# Fitting a nanobody to a DUF6894 protein

The surface our nanobody covers is a patch of strands, loops and neighboring helices, where oily side chains mingle with charged ones. It belongs to a DUF6894 domain-containing protein from Bradyrhizobium. Every structure and binding outcome here is a computer prediction, with nothing measured in the lab.

Target sequence: MQRYYFPIIHNGRFQPDSDGEVFGSADLAGQYGARVAQDIGSDPDYDPFSETVVVVVDDSGTEIARHRVEERRSDGGEPSSGREEGLWRGGSGPV

Starting nanobody: EVQLLESGGGEVQPGGSLRLSCAASGFNISEYYMSWYRQAPGKQREWVSTISPDGFLFYAESVKGRFTISRDNAKNTLYLQMSSLRAEDTAVYYCATEPVPTRRWSEYAEDYWGQGTLVTVKP

Each mutant is made from, and compared with, the best design so far, called the parent. Numbering runs sequentially along each chain, with no antibody scheme. All replacements are in the binder's recognition loops, CDR1 to CDR3.

## 1. F56Y

Problem: Is the target predicted to be bound less tightly after F56Y?

Solution: Yes, less tightly. The replacement adds a hydroxyl to a CDR2 ring. Neither design can be placed reliably on the target, so contacts offer no explanation. The start remains the parent.

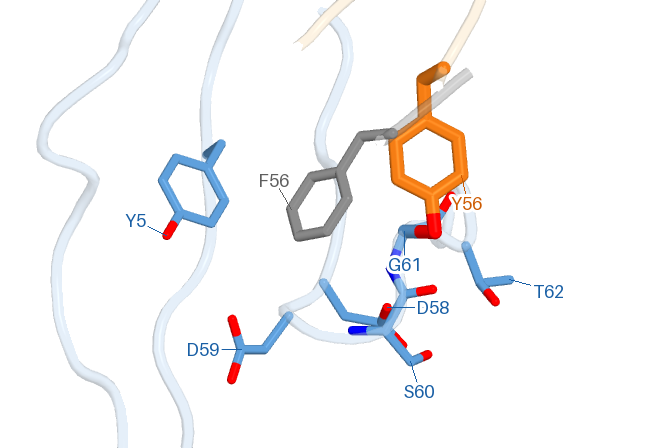
F56Y near target Y5 and D58 to T62, with the old side chain gray, the new one orange and target residues blue. Each close-up shows one of several predicted models, with close polar atoms joined by dashes; the description keeps to bonds found in a majority of the models.

## 2. F58Y/T102K/D111P

Problem: Should we expect better or worse binding after F58Y/T102K/D111P?

Solution: Better. The nanobody now takes a definite position. Its Y58, in CDR2, rests against target P7, F14 and V57, a nonpolar patch suited to a ring. In CDR3, P111 meets target R13, while K102 finds no lasting partner. No replacement can be credited alone, and all three carry forward.

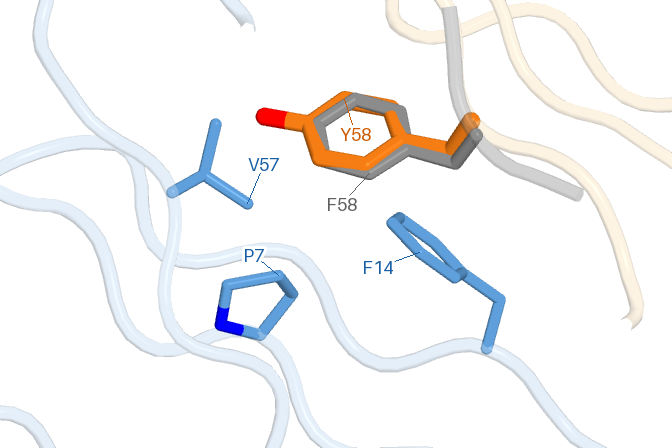
F58Y beside target P7, F14 and V57.

## 3. F56W/R104F/Y108F

Problem: Does F56W/R104F/Y108F make a better predicted binder?

Solution: No, a worse one. In the parent, F56 lies against target Y5 and the D59 to G61 loop, R104 forms a salt bridge with target D43, and Y108 touches target R13 and Q15. The mutant's placement is uncertain, obscuring which change matters. The parent stays.

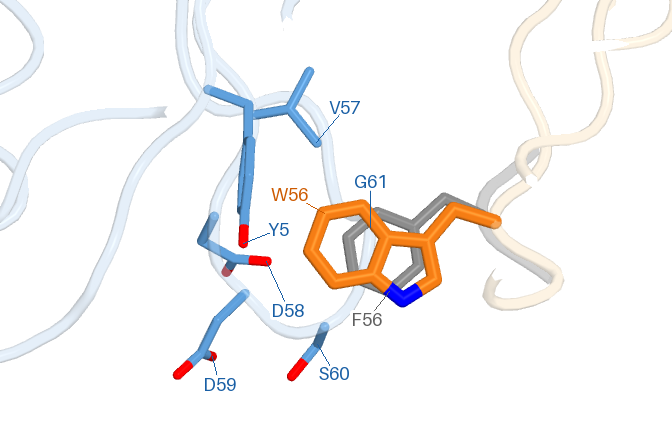
F56W near target Y5 and V57 to G61.

## 4. R104G/S106L

Problem: Does R104G/S106L do anything to predicted binding?

Solution: Yes, it strengthens it. Glycine gives up arginine's salt bridge to target D43 and contact with W88, but leucine reaches target H10, where serine had no steady partner. Binder W105 moves from target Q15, D43 and Y46 to I8 and Y32, and binder Y33 gains a hydrogen bond to the target's D17 backbone. Perhaps a more flexible CDR3 seats its oily side chains better. This becomes the parent.

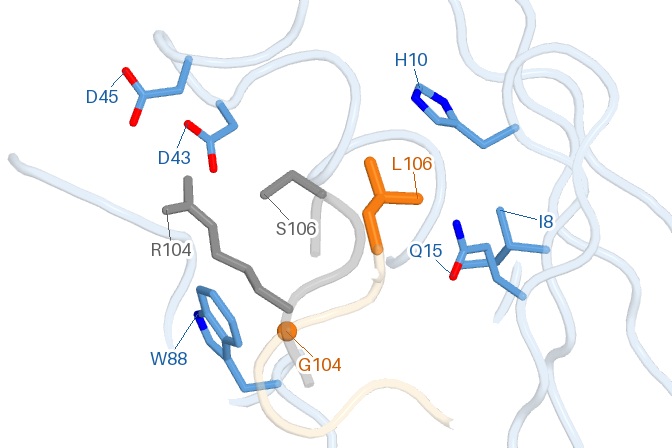
R104G/S106L among target I8, H10, Q15, D43 and W88.

## 5. V100L/E107D/Y108F

Problem: Will modelled binding be looser after V100L/E107D/Y108F?

Solution: No, tighter. The longer L100 adds target S18 to its contact with P16. F108 lies against target H10, R13 and Q15, where tyrosine only grazed R13. D107 keeps a backbone hydrogen bond to target Q15 but loses the one to R13, and binder L106 gains target I40 and Q15. Broader packing plausibly explains the gain, and all three replacements stay.

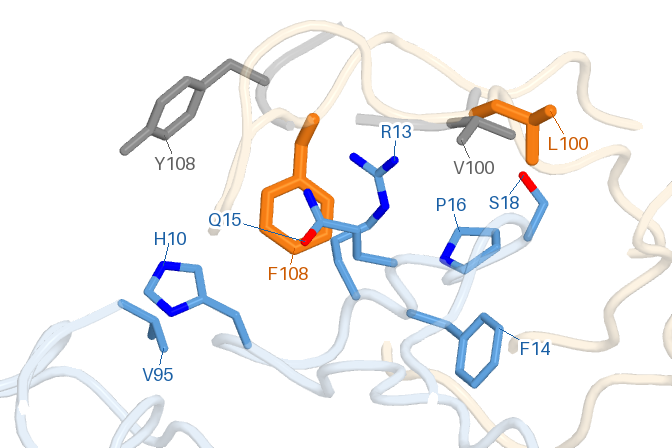
V100L/Y108F with target H10, R13 to P16, and S18.

## 6. P99L/W105Y/A109G

Problem: Is P99L/W105Y/A109G expected to bind better or worse?

Solution: Worse. Position 99 still brushes target P16, and 109 keeps its backbone hydrogen bond to target R13. At 105, tyrosine retains target I8, V36 and I40 but misses F6. That makes the smaller ring a suspect, though its companions could alter loop flexibility. We keep the parent.

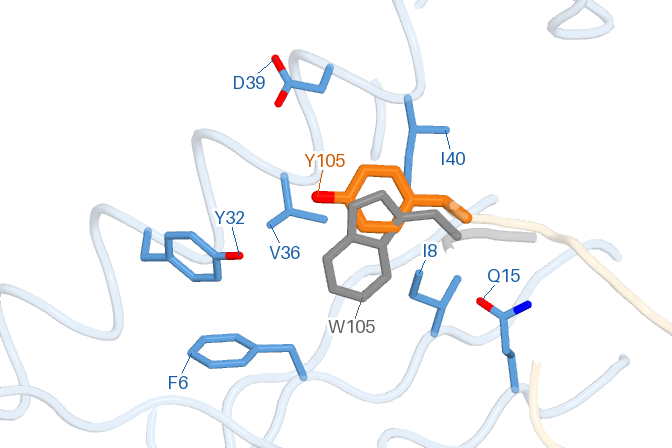
W105Y among target F6, I8, V36 and I40.

## 7. E98Y

Problem: Does E98Y improve the binder in the prediction?

Solution: No, it makes it far worse. The parent's E98, at the base of CDR3, sits against target F14 and P16. With tyrosine, no reliable complex emerges. A ring might seem to suit those neighbors, but there may be no room for it. E98 stays.

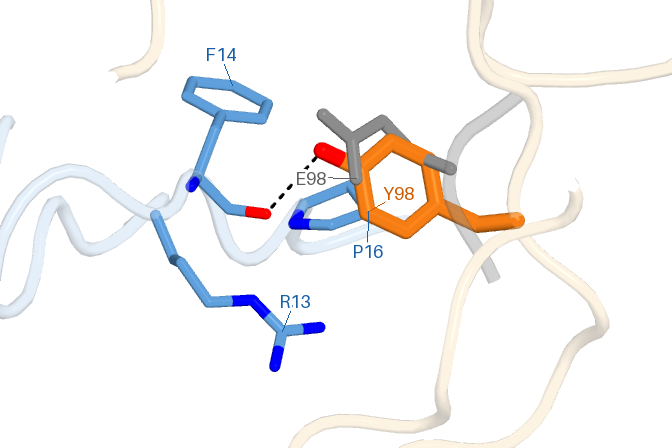
E98Y beside target R13, F14 and P16.

## 8. N28T/D54S

Problem: Does N28T/D54S affect computed binding at all?

Solution: Not really, it's about neutral. Neither position 28 in CDR1 nor 54 in CDR2 touches the target consistently, before or after, which probably explains the indifference. The parent is unchanged.

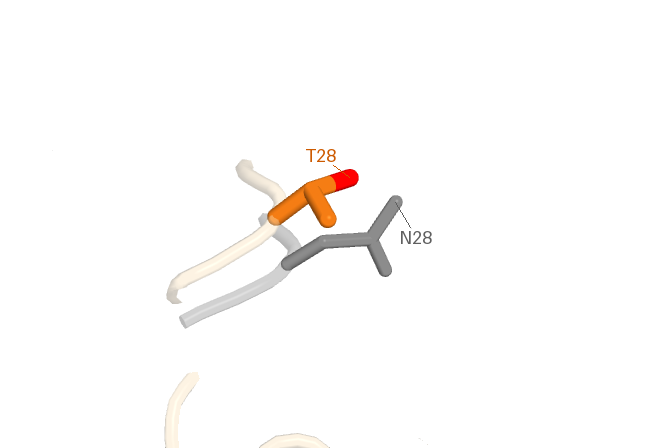
N28T, with no target residue close enough to draw.

## 9. W105H

Problem: Is a looser grip on the target predicted after W105H?

Solution: Yes, much looser. Tryptophan spans target F6, I8, V36 and I40, whereas histidine makes only a backbone hydrogen bond to target Q15. Binder L106 and D107 also lose their own bonds to Q15. The smaller, more polar ring seems a poor anchor for this greasy pocket, and W105 stays.

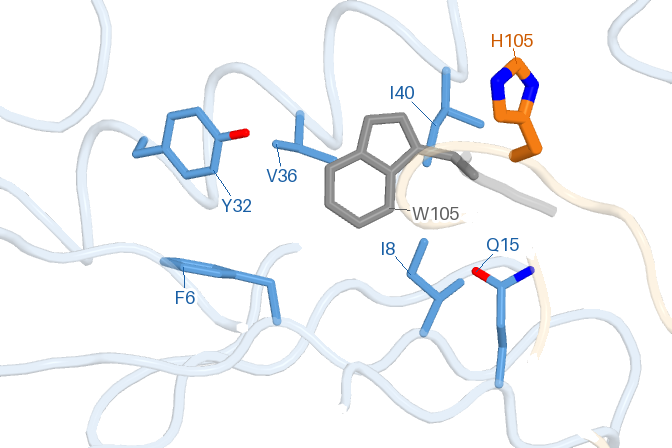
W105H with target F6, I8, Q15, V36 and I40.

## 10. Y58V/G104Q/L106R

Problem: Would predicted binding be better or worse after Y58V/G104Q/L106R?

Solution: Far worse, and the nanobody loses its defined position. Valine removes the ring covering target P7, F14 and V57. Arginine puts charge where leucine met target H10, I40 and Y46, and glutamine adds bulk where glycine skimmed target Q15. Any could be responsible, and none is kept.

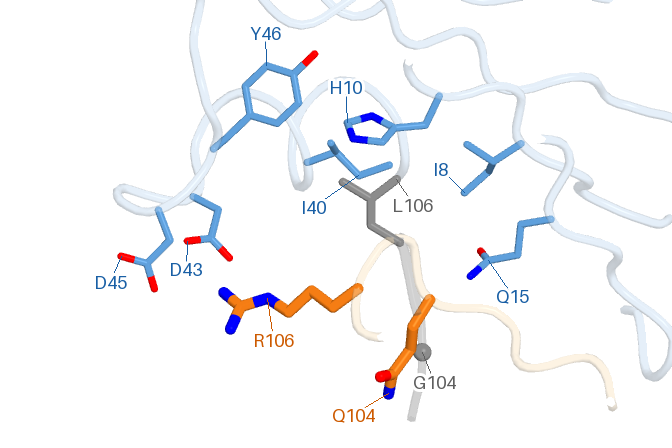
G104Q/L106R laid onto the parent's pose, near target H10, Q15, I40 and Y46.

## 11. T50A/P101N/G104K

Problem: Does T50A/P101N/G104K give a better modelled binder?

Solution: No, a much worse one. A50 still touches target F14, and N101 still meets target Q15 and P16. K104 gains a backbone hydrogen bond to target Q15, and binder R103 a salt bridge to target E21. However, binder L100 leaves target P16 and S18. That loss may matter, though the contacts don't fully explain so large a drop. The parent stands.

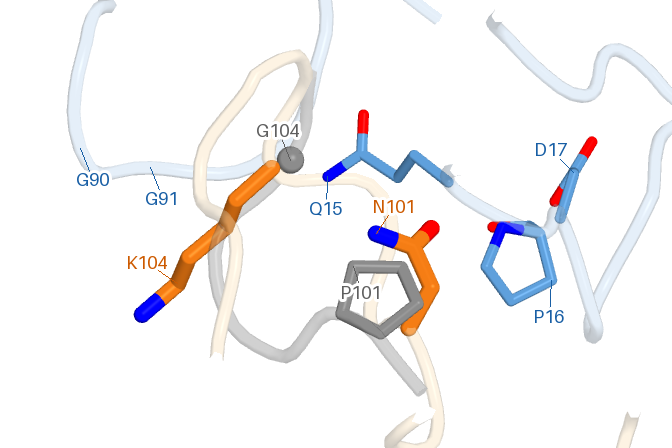
P101N/G104K near target Q15 to D17, G90 and G91.

## 12. D54S/L100V/K102P

Problem: Does D54S/L100V/K102P change expected binding?

Solution: Yes, it weakens it. Positions 54 and 102 remain without steady partners, while the shorter V100 hardly reaches target P16 and S18. Losing leucine's packing is a likely cause, although proline could also constrain CDR3. We keep the parent.

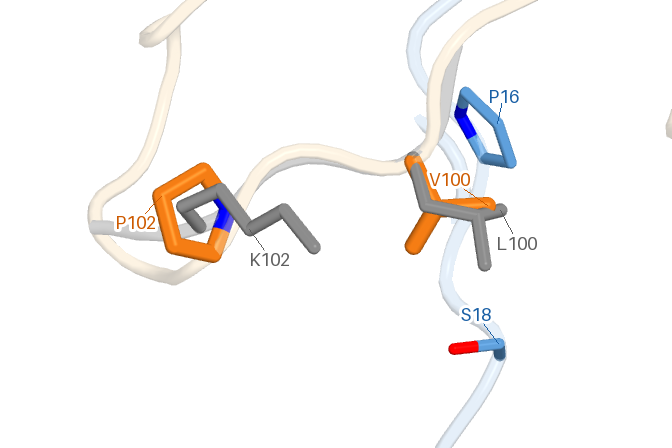
L100V/K102P with target P16 and S18.

## 13. F56T/D107Q/P111W

Problem: Should we expect the target to be held less tightly after F56T/D107Q/P111W?

Solution: Yes, far less tightly, with no dependable binding geometry. The parent's F56 covers target Y5 and D59 to G61, its D107 backbone bonds to target Q15, and its P111 leans on target R13. Removing the first ring or crowding the last site could each hurt. The mutant is dropped.

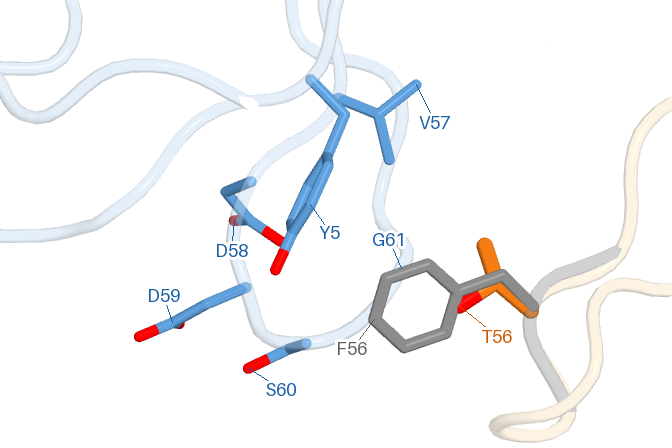
F56T laid onto the parent's pose, near target Y5 and V57 to G61.

## 14. D54K

Problem: Is computed binding better or worse after D54K?

Solution: Better. Aspartate had no stable contact, but lysine forms a salt bridge with target D59 and a hydrogen bond to target Y5. Since neither mutant carrying serine here improved on its parent, the gain probably comes from lysine's reach and positive charge more than from removing an acid. K54 carries forward.

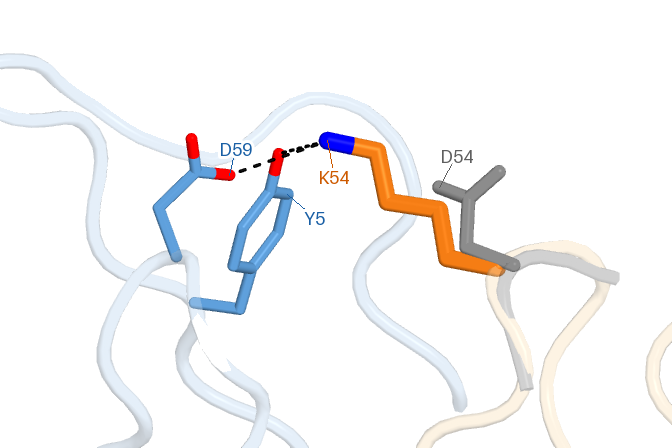
D54K beside target Y5 and D59.

## 15. Y33L/F56G/P101L

Problem: Is Y33L/F56G/P101L predicted to be a better binder?

Solution: No, a far worse one, which cannot be placed with confidence. The parent's Y33, in CDR1, engages target P16 to S18, its F56 covers target Y5, V57 and D59 to G61, and its P101 meets target Q15, P16 and W88. Disturbing all three CDRs together may remove too much support. The parent stays.

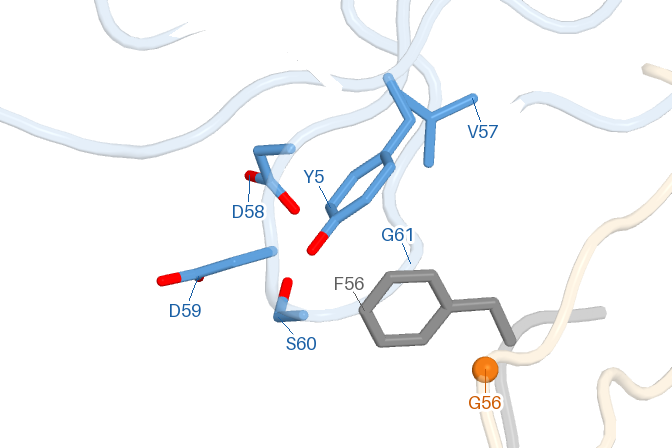
F56G near target Y5 and V57 to G61.

## 16. W105Y

Problem: Does W105Y alone do anything to modelled binding?

Solution: Yes, it weakens it. Tyrosine holds target I8, V36, I40 and W88 but loses F6, the same contact lost in mutant 6. This time the replacement is isolated, suggesting that tryptophan's larger double ring fills the pocket better. W105 stays.

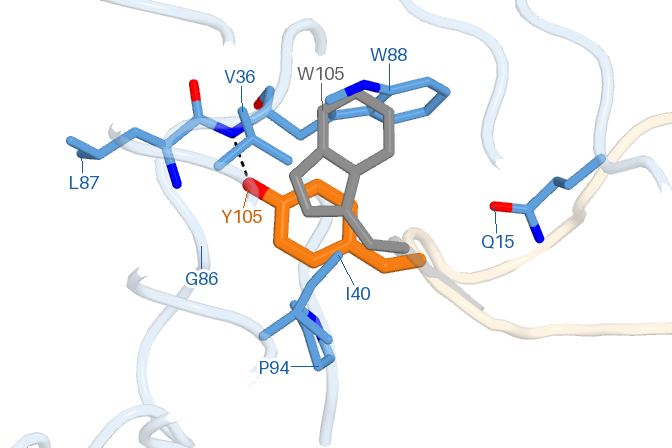
W105Y with target Q15, V36, I40 and W88.

## What this target wants

The best design is mutant 14, predicted to bind far better than the start, with a confidently modelled interface. It carries D54K/F58Y/V100L/T102K/R104G/S106L/E107D/Y108F/D111P.

Final sequence: EVQLLESGGGEVQPGGSLRLSCAASGFNISEYYMSWYRQAPGKQREWVSTISPKGFLYYAESVKGRFTISRDNAKNTLYLQMSSLRAEDTAVYYCATEPLPKRGWLDFAEPYWGQGTLVTVKP

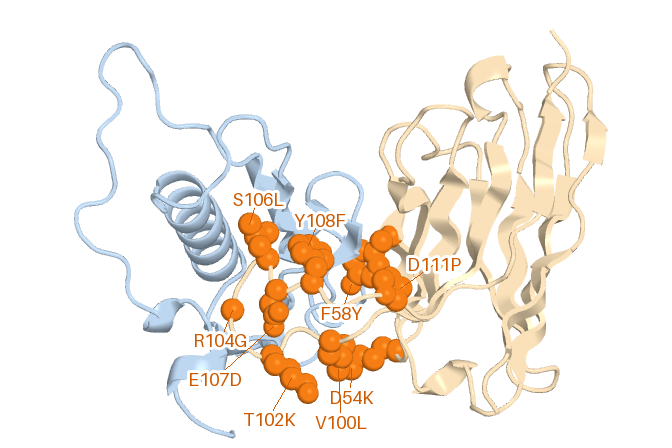
The final complex, with the target pale blue, the binder pale orange and side chains that differ from the start as orange spheres.

The predictions favor a CDR3 with large nonpolar side chains: tryptophan at 105 for target F6, I8, V36 and I40, leucine at 106 for target H10, I40 and Y46, leucine at 100 over target P16 and S18, and phenylalanine at 108 against target H10, R13 and Q15. Backbone hydrogen bonds tie this loop to the target strand bearing R13 and Q15. In CDR2, the favored residues are lysine at 54 opposite target D59, phenylalanine at 56 on the same target loop, and tyrosine at 58 over target P7, F14 and V57. Binder Y33 and framework residues Y37 and W47 add packing and hydrogen bonds.

Single replacements give the clearest predicted lessons: choose lysine at 54, and avoid tyrosine at 98 and smaller, more polar rings at 105. More tentatively, keep F56, since every mutant altering it fares worse, and avoid shortening L100 or charging L106. A salt bridge alone is no guarantee of better predicted binding, especially when packing is lost alongside it.